The target is a bacterial protein containing a PPC domain. Its site centers on a helix, flanked by the start of the chain and by strands and loops rich in glutamate.

Target sequence: MHYRLLDEHDGRRTYAVALQIGESVMSTLTALARELSLVGSSVAGIGGFQSATLGYFDWERTNFIENRVDEQVELLSFQGNIAEGEGGEPKIHAHVVLGRSDATTRGGHLVEAIVRPTMELIITESPEHLHRAHDSATGLVLLKP

The starting binder, an antibody Fv: VH: QVQLQQSGPELVRPGASVKMSCKASGYKFTHFPMHWVKQRPGQALEWIGMIKPRNGKSTLNQKFRGKATLNVDKSSNTAYMQLSSLTSEDSAVYYCARLPINERYWGQGTTLTVSS VL: DIQMTQSPASLSASVGETVTITCRASENIYQSVTWYQQKQGKSPQLLVYNAMFLVEGVPSRFSGSGSGTQFSLKINSLQPEDFGGYFCQHDFKVPLTFGGGTKLEVK

Modelled complex:
């Protein structure tokens, strides 16, 4: 993983980030968010994965369903945010759209993915904090603006 | 040329407190947390905690709550760690560090000796 | 908290030998492992990040591998300057815990 600060103005920071072949997306981005002290970021990206695990929250069963994508895919859309969780750790929430070799798509909440050959991101950090906390009504960790 | 310059060795009595410093240069101090790590002679490293200079907020390893207090002075690019109620178990080398994923920057260490 | 179990605690080897040091994480940490070298009286020096990536300037005789809970640092064809301490650390979540260390000594 490599990154560069592109611009800083009035506490706003913009980074270019490139993940390398074989890196785990969510674990690498979480460690990066910690080390850049990111507490209120938007994240957008494209790239490719050799595999991914997607999540889907099933309201009727109150269960999180995981779906494995065990094939090479194009990362067509990575849209997410980074917020400060309880205890001060960064929390990354991202949804993806994955393109398969036959041009069909799969999408969902990104649990984890392995990069192949690259993942390219722009991260924009706001000077203000975003918080995530456990929500008793849903049982989920939700963004609290 | 990231540099982390730590304060000199300390010799203190049990029950006292000590405050050590870590002066940062060669990077934007407010963009990165400062980490603190303990190493007793012949033992593994222990992560004490980190402090965000941007807002002064710290996160401590539970083991060091009540023992360590972390502070920063943004005007001098300096991080501080205070250790309280010292015992012989606190005798160690203490490092400040910046821990980017693909780079690690460590201070030279501050040796603390707690002796009666 | 995530425990990092490093083995062996000490290792004797000759120049030219190949050695392997292992770390096991108490839970899945994907590739979030860092390896350091530490010479006596010195601060740690980064060798490998994200389990497998060599830092620029580290000799190619060093290699890291592993994912999930099992990780290894391999040193091919030991050189005199390779003797010293070695540690793993995880970067998955706080607290950022370290392995117990390996002392690599000349035989």
């Amino acid at each position: 993983m490599h990154y560069r600060l592109l611009d800083e103005h009035d506490g706003r920071r913009t980074y270019a980030v490139a993940l390398q072949i074989g890196e785990s997306v969510m674990s690498t981005l979480t460690a990066l968010a910690r080390e850049l002290s990111l507490v209120g970021s938007s994240v957008a990206g494209i790239g490719g994965f050799q595999s991914a695990t997607l999540g889907y929250f099933d309201w009727e069963r109150t269960n999180f369903i995981e779906n494995r994508v065990d094939e090479q895919v194009e990362l067509l859309s990575f849209q997410g945010n980074i917020a400060e969780g309880e205890g001060g750790e960064p929390k990354i929430h991202a949804h993806v759209v994955l393109g398969r070799s036959d041009a069909t798509t799969r999408g969902g909440h990104l649990v984890e993915a392995i990069v192949r050959p690259t993942m390219e991101l722009i991260i924009t950090e706001s000077p203000e904090h975003l918080h995530r906390a456990h929500d008793s009504a849903t049982g989920l960790v939700l963004l609290k603006p | 040329q990231v540099q982390l310059q730590q304060s000199g060795p300390e010799l203190v009595r049990p029950g006292a407190s000590v405050k050590m410093s870590c002066k940062a240069s060669g990077y934007k101090f407010t963009h990165f947390p400062m980490h603190w790590v303990k190493q007793r002679p012949g033992q593994a490293l222990e992560w004490i905690g980190m402090i965000k200079p941007r807002n002064g907020k710290s996160t401590l390893n539970q083991k060091f709550r009540g023992k360590a207090t972390l502070n920063v002075d943004k005007s001098s690019n300096t991080a501080y760690m205070q250790l309280s109620s010292l015992t012989s178990e606190d005798s160690a080398v203490y490092y400040c560090a910046r821990l980017p994923i693909n780079e690690r920057y460590w201070g030279q260490g501050t040796t603390l000796t707690v002796s009666s | 908290d995530i425990q990092m179990t490093q083995s062996p605690a000490s290792l004797s080897a000759s120049v030219g030998e190949t050695v392997t040091i292992t770390c096991r994480a108490s839970e899945n940490i994907y590739q979030s492992v860092t390896w350091y070298q530490q010479k006596q009286g010195k601060s740690p020096q980064l060798l490998v990040y994200n389990a497998m990536f060599l830092v620029e300037g580290v000799p190619s005789r060093f290699s890291g591998s592993g994912s999930g809970t099992q990780f290894s640092l391999k040193i091919n064809s030991l050189q005199p300057e390779d003797f010293g301490g070695y540690f793993c650390q995880h970067d998955f979540k706080v607290p950022l815990t370290f392995g117990g260390g390996t002392k690599l000594e000349v035989k």

Binder residues carry HC or LC for heavy or light chain, and unmarked residues are the target's. Numbering runs sequentially along each chain. Every structure and outcome here is a computed prediction, not a laboratory measurement. Each trial alters the parent, the best design so far.

Does LC F53Y improve or worsen predicted binding? Neither; it looks neutral. Both rings rest against Q20 and E23 from CDR-L2, and tyrosine's hydroxyl adds a hydrogen bond to the I21 backbone. Nearby, the bond to T28 passes from LC N50 to LC Q31. The parent stays.

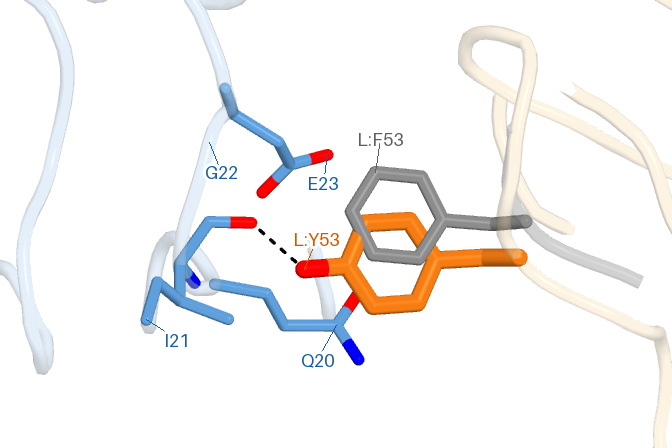
LC F53Y near Q20, I21 and E23, with the old side chain gray, the new one orange and target residues blue. The close-ups each come from a single predicted structure, whose polar contacts are dashed; the text goes by what most predictions agree on, which may be fewer bonds.

Which way does predicted binding move with HC K52L? Sharply downward. This CDR-H2 lysine forms a salt bridge with E84, whereas leucine lies against S37. A branched hydrocarbon may suit these polar surroundings poorly, though the contacts don't account for so large a drop.

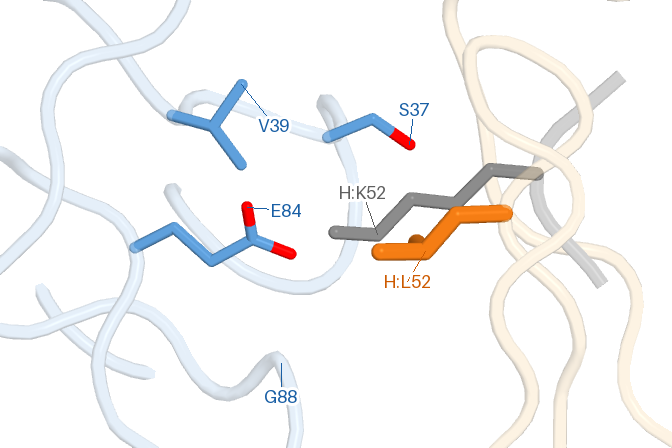
HC K52L with S37, V39, E84 and G88.

Do HC H35K and HC L99I together raise, lower or preserve predicted binding? They lower it greatly. In CDR-H1, histidine's hydrogen bond to E35 gives way to a lysine with no stable partner. In CDR-H3, leucine only grazes E35, while isoleucine meets G87, G88 and E89. The whole binder sits differently, and we cannot blame either change alone.

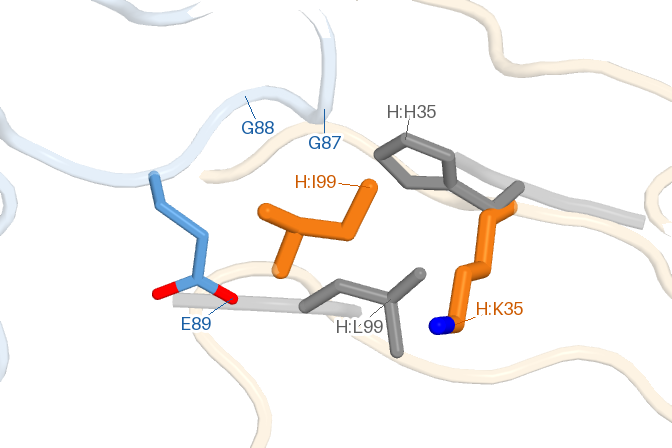
HC H35K and HC L99I with G87, G88 and E89, the old binder overlaid on the new pose.

Does HC K52P retain, exceed or fall short of the parent's predicted binding? It retains it. Proline gives up the E84 salt bridge and merely brushes S37. That bridge therefore seems dispensable, and leucine's trouble may lie in its shape. The parent stays.

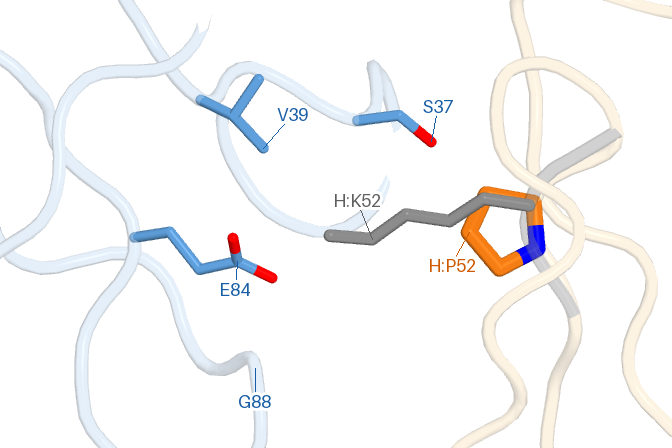
HC K52P with S37, V39, E84 and G88.

What is the predicted outcome of LC F53M with LC F92T? A large reduction. Methionine touches G22 and E23 but leaves Q20. In CDR-L3, threonine keeps the backbone bond to R34 but loses the ring's contact with S27. Farther off, HC K28 and HC R54 lose their salt bridges to E8 and E125, though others form. The flat rings may help seat the binder, but their roles cannot be separated here.

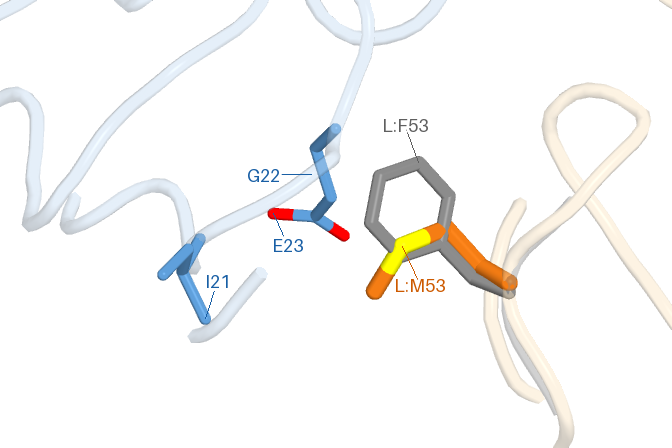
LC F53M with I21, G22 and E23, the old binder overlaid on the new pose.

Could LC V94L weaken the interaction? Unlikely; it is predicted to strengthen it. Valine in CDR-L3 touches E89. Leucine keeps that contact, reaches R34 and gains a backbone hydrogen bond to E89. Charged side chains have hydrocarbon stems, and leucine's extra reach probably lets it nestle against them. This design becomes the parent.

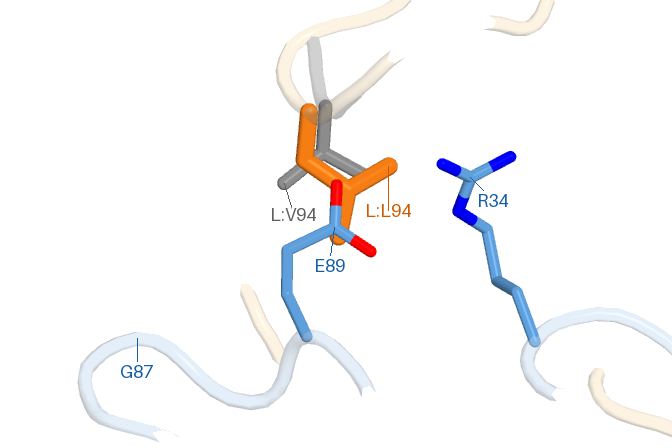
LC V94L with R34, G87 and E89.

Is predicted binding better or worse with HC N102F? Worse. The CDR-H3 asparagine lightly touches M1, H2 and Y3, and phenylalanine presses against M1 and Y3. Elsewhere, however, HC H35 loses close contact with E35, and HC R54 loses its bond to the S37 backbone. The added bulk may nudge the heavy chain out of place.

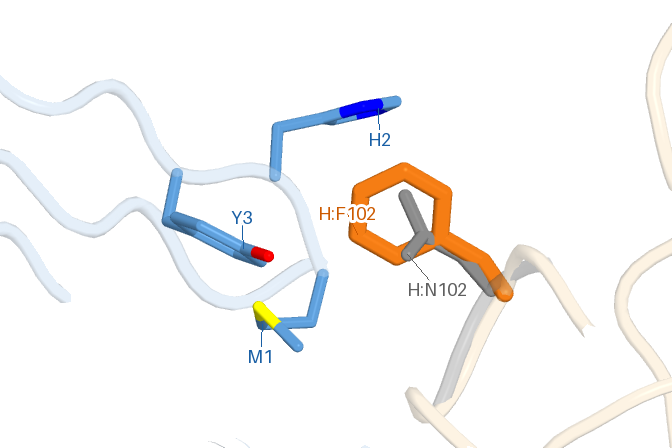
HC N102F with M1, H2 and Y3.

In which direction does LC Y49T shift predicted binding? Downward. This framework tyrosine only skims M1, H2 and Q20, and threonine makes no lasting contact. HC I101 also loses L32, and LC N50 its bond to T28. The ring may be supporting the neighboring loops.

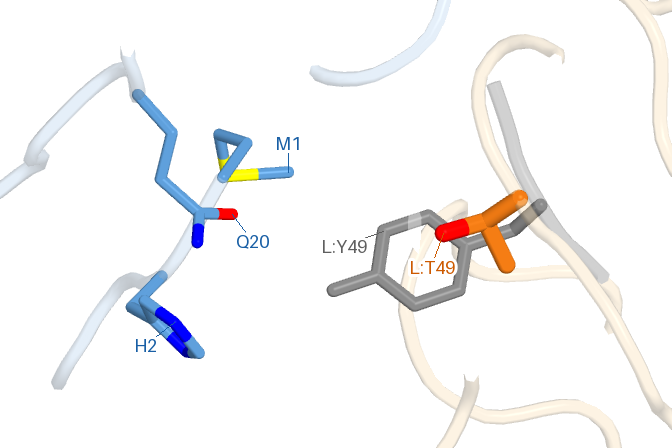
LC Y49T with M1, H2 and Q20.

Is predicted binding raised, lowered or preserved by HC T59N with LC K93F? It is lowered substantially. In CDR-H2, threonine and asparagine both just graze G87 and G88. In CDR-L3, lysine brushes R34 and E89, while phenylalanine settles against T30 and E89. HC H35 loses its hold on E35, and HC R54 its bond to S37. Those losses may outweigh the new packing, but neither change is tested alone.

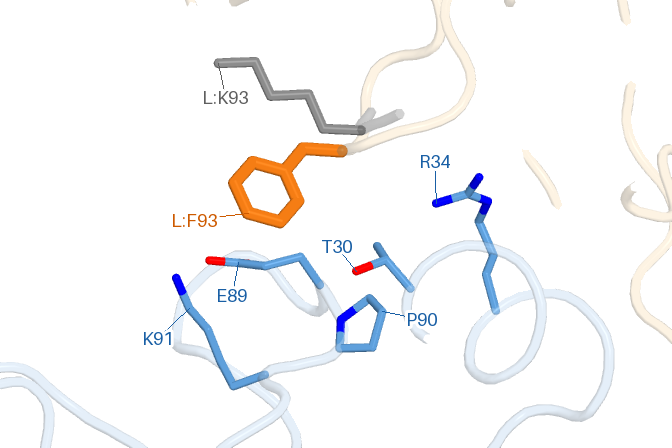
LC K93F with T30, R34, E89, P90 and K91.

How does the pair HC P33V and HC K52P compare with the parent? It exceeds the parent's predicted binding. The CDR-H1 proline rests against E35; valine keeps that contact, adds S37 and forms a backbone-to-backbone hydrogen bond with E35. Unlike proline, valine has a backbone NH to donate, a plausible source of the gain. HC P52 again gives up E84, and HC H31 gains a backbone bond to R13. HC K52P was neutral on the earlier parent, but valine is never tried alone, so the changes may cooperate. Both enter the new parent.

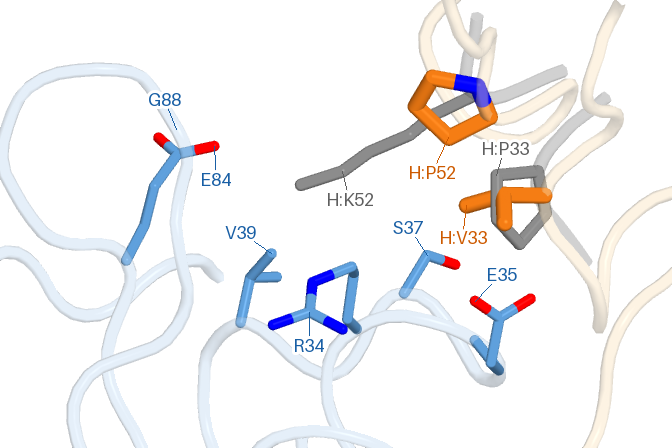
HC P33V and HC K52P with R34, E35, S37 and E84.

What does HC P52R do to predicted binding? It brings no meaningful shift. Where proline hardly reaches S37, arginine hydrogen-bonds to S37 and the G88 backbone, touches V39 and restores the E84 salt bridge. The cost of ordering a long side chain and stripping away its water may cancel these gains. Proline stays.

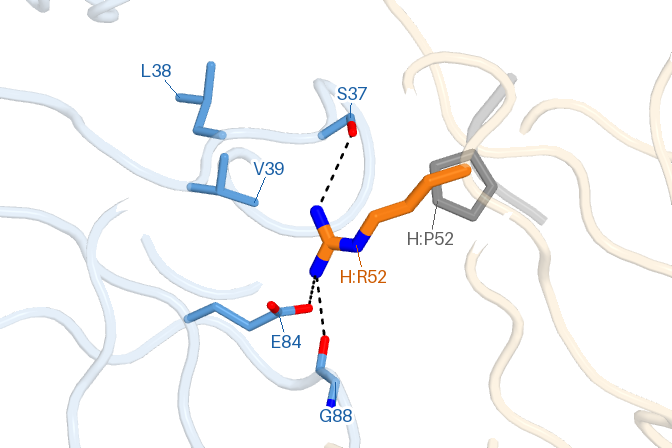
HC P52R with S37, V39, E84 and G88.

Could LC F53Y weaken the interaction in this parent? Unlikely; predicted binding stays similar. The ring again lies against Q20 and E23, and the hydroxyl again finds the I21 backbone, perhaps only replacing a bond to water. Phenylalanine stays.

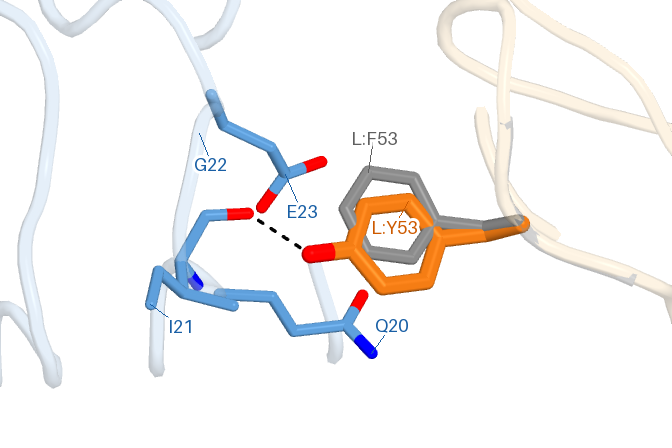
LC F53Y with Q20, I21, G22 and E23.

Do HC R54K and LC Q31G improve or worsen predicted binding? Neither. The CDR-H2 arginine bridges to E125 and bonds to the backbones of S37, S126 and P127. Lysine loses all this yet remains near the like-charged R13. In CDR-L1, glycine drops glutamine's hydrogen bond to S24. The contacts don't explain why these losses are tolerated, and the parent stands.

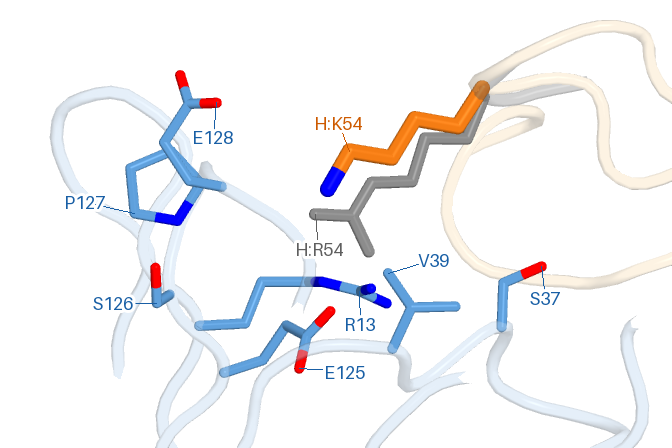
HC R54K with R13, S37, E125, S126 and P127.

Which way does HC H31R take predicted binding? There is no directional change. The CDR-H1 histidine hydrogen-bonds to E8 and lies against R13. Arginine forms a salt bridge with E8 and touches L5 as well as R13, while the backbone bond to R13 passes to HC T30. Attraction to E8 may be offset by the positive R13 next door. Histidine stays.

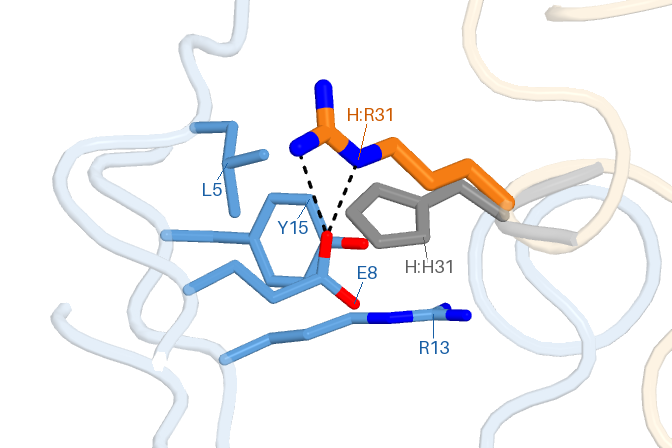
HC H31R with L5, E8, R13 and Y15.

Does LC D91E raise, lower or preserve predicted binding? It preserves it. Both acids hold R34 through their own CDR-L3 backbone, which likely explains why the longer side chain matters little. Aspartate stays.

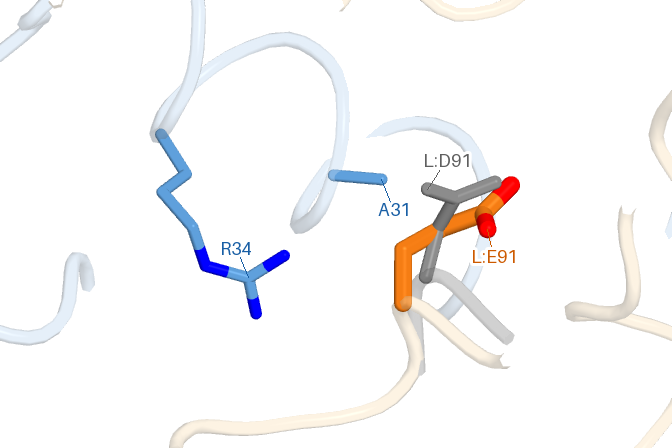
LC D91E with A31 and R34.

The best design carries LC V94L, HC P33V and HC K52P, and is predicted to bind better than the start, with a confidently modelled interface.

Its sequence: VH: QVQLQQSGPELVRPGASVKMSCKASGYKFTHFVMHWVKQRPGQALEWIGMIPPRNGKSTLNQKFRGKATLNVDKSSNTAYMQLSSLTSEDSAVYYCARLPINERYWGQGTTLTVSS VL: DIQMTQSPASLSASVGETVTITCRASENIYQSVTWYQQKQGKSPQLLVYNAMFLVEGVPSRFSGSGSGTQFSLKINSLQPEDFGGYFCQHDFKLPLTFGGGTKLEVK

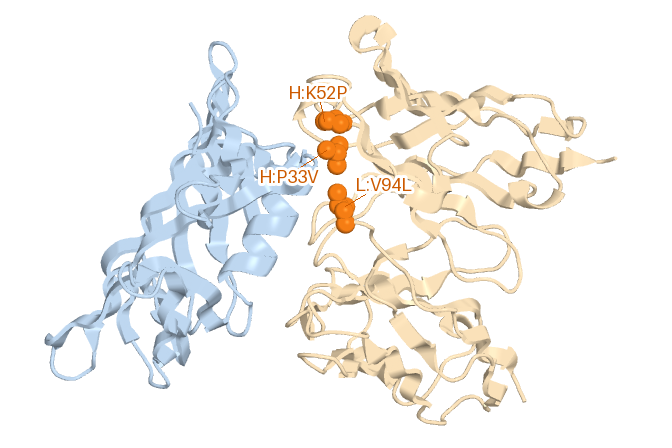
The final complex, with the target pale blue, the binder pale orange and side chains that differ from the start as orange spheres.

So what does this target want? The predictions favor a close fit around R34 and E35: leucine at LC 94, backbone bonds from LC 91 and LC 92, histidine at HC 35, and valine at HC 33 paired with proline at HC 52. HC I101 supplies hydrophobic contact with M1, T28, A31 and L32, though it is never varied. The predictions also favor tyrosine at LC 49, a small polar residue at HC 102 and, less certainly, aromatic rings at LC 53 and LC 92.

They argue against leucine at HC 52, phenylalanine at HC 102, threonine at LC 49, and combinations that pull HC 35 off E35. Extra side-chain hydrogen bonds or salt bridges at LC 53, HC 52 and HC 31 bring no predicted gain, so a longer list of contacts is not in itself a better design.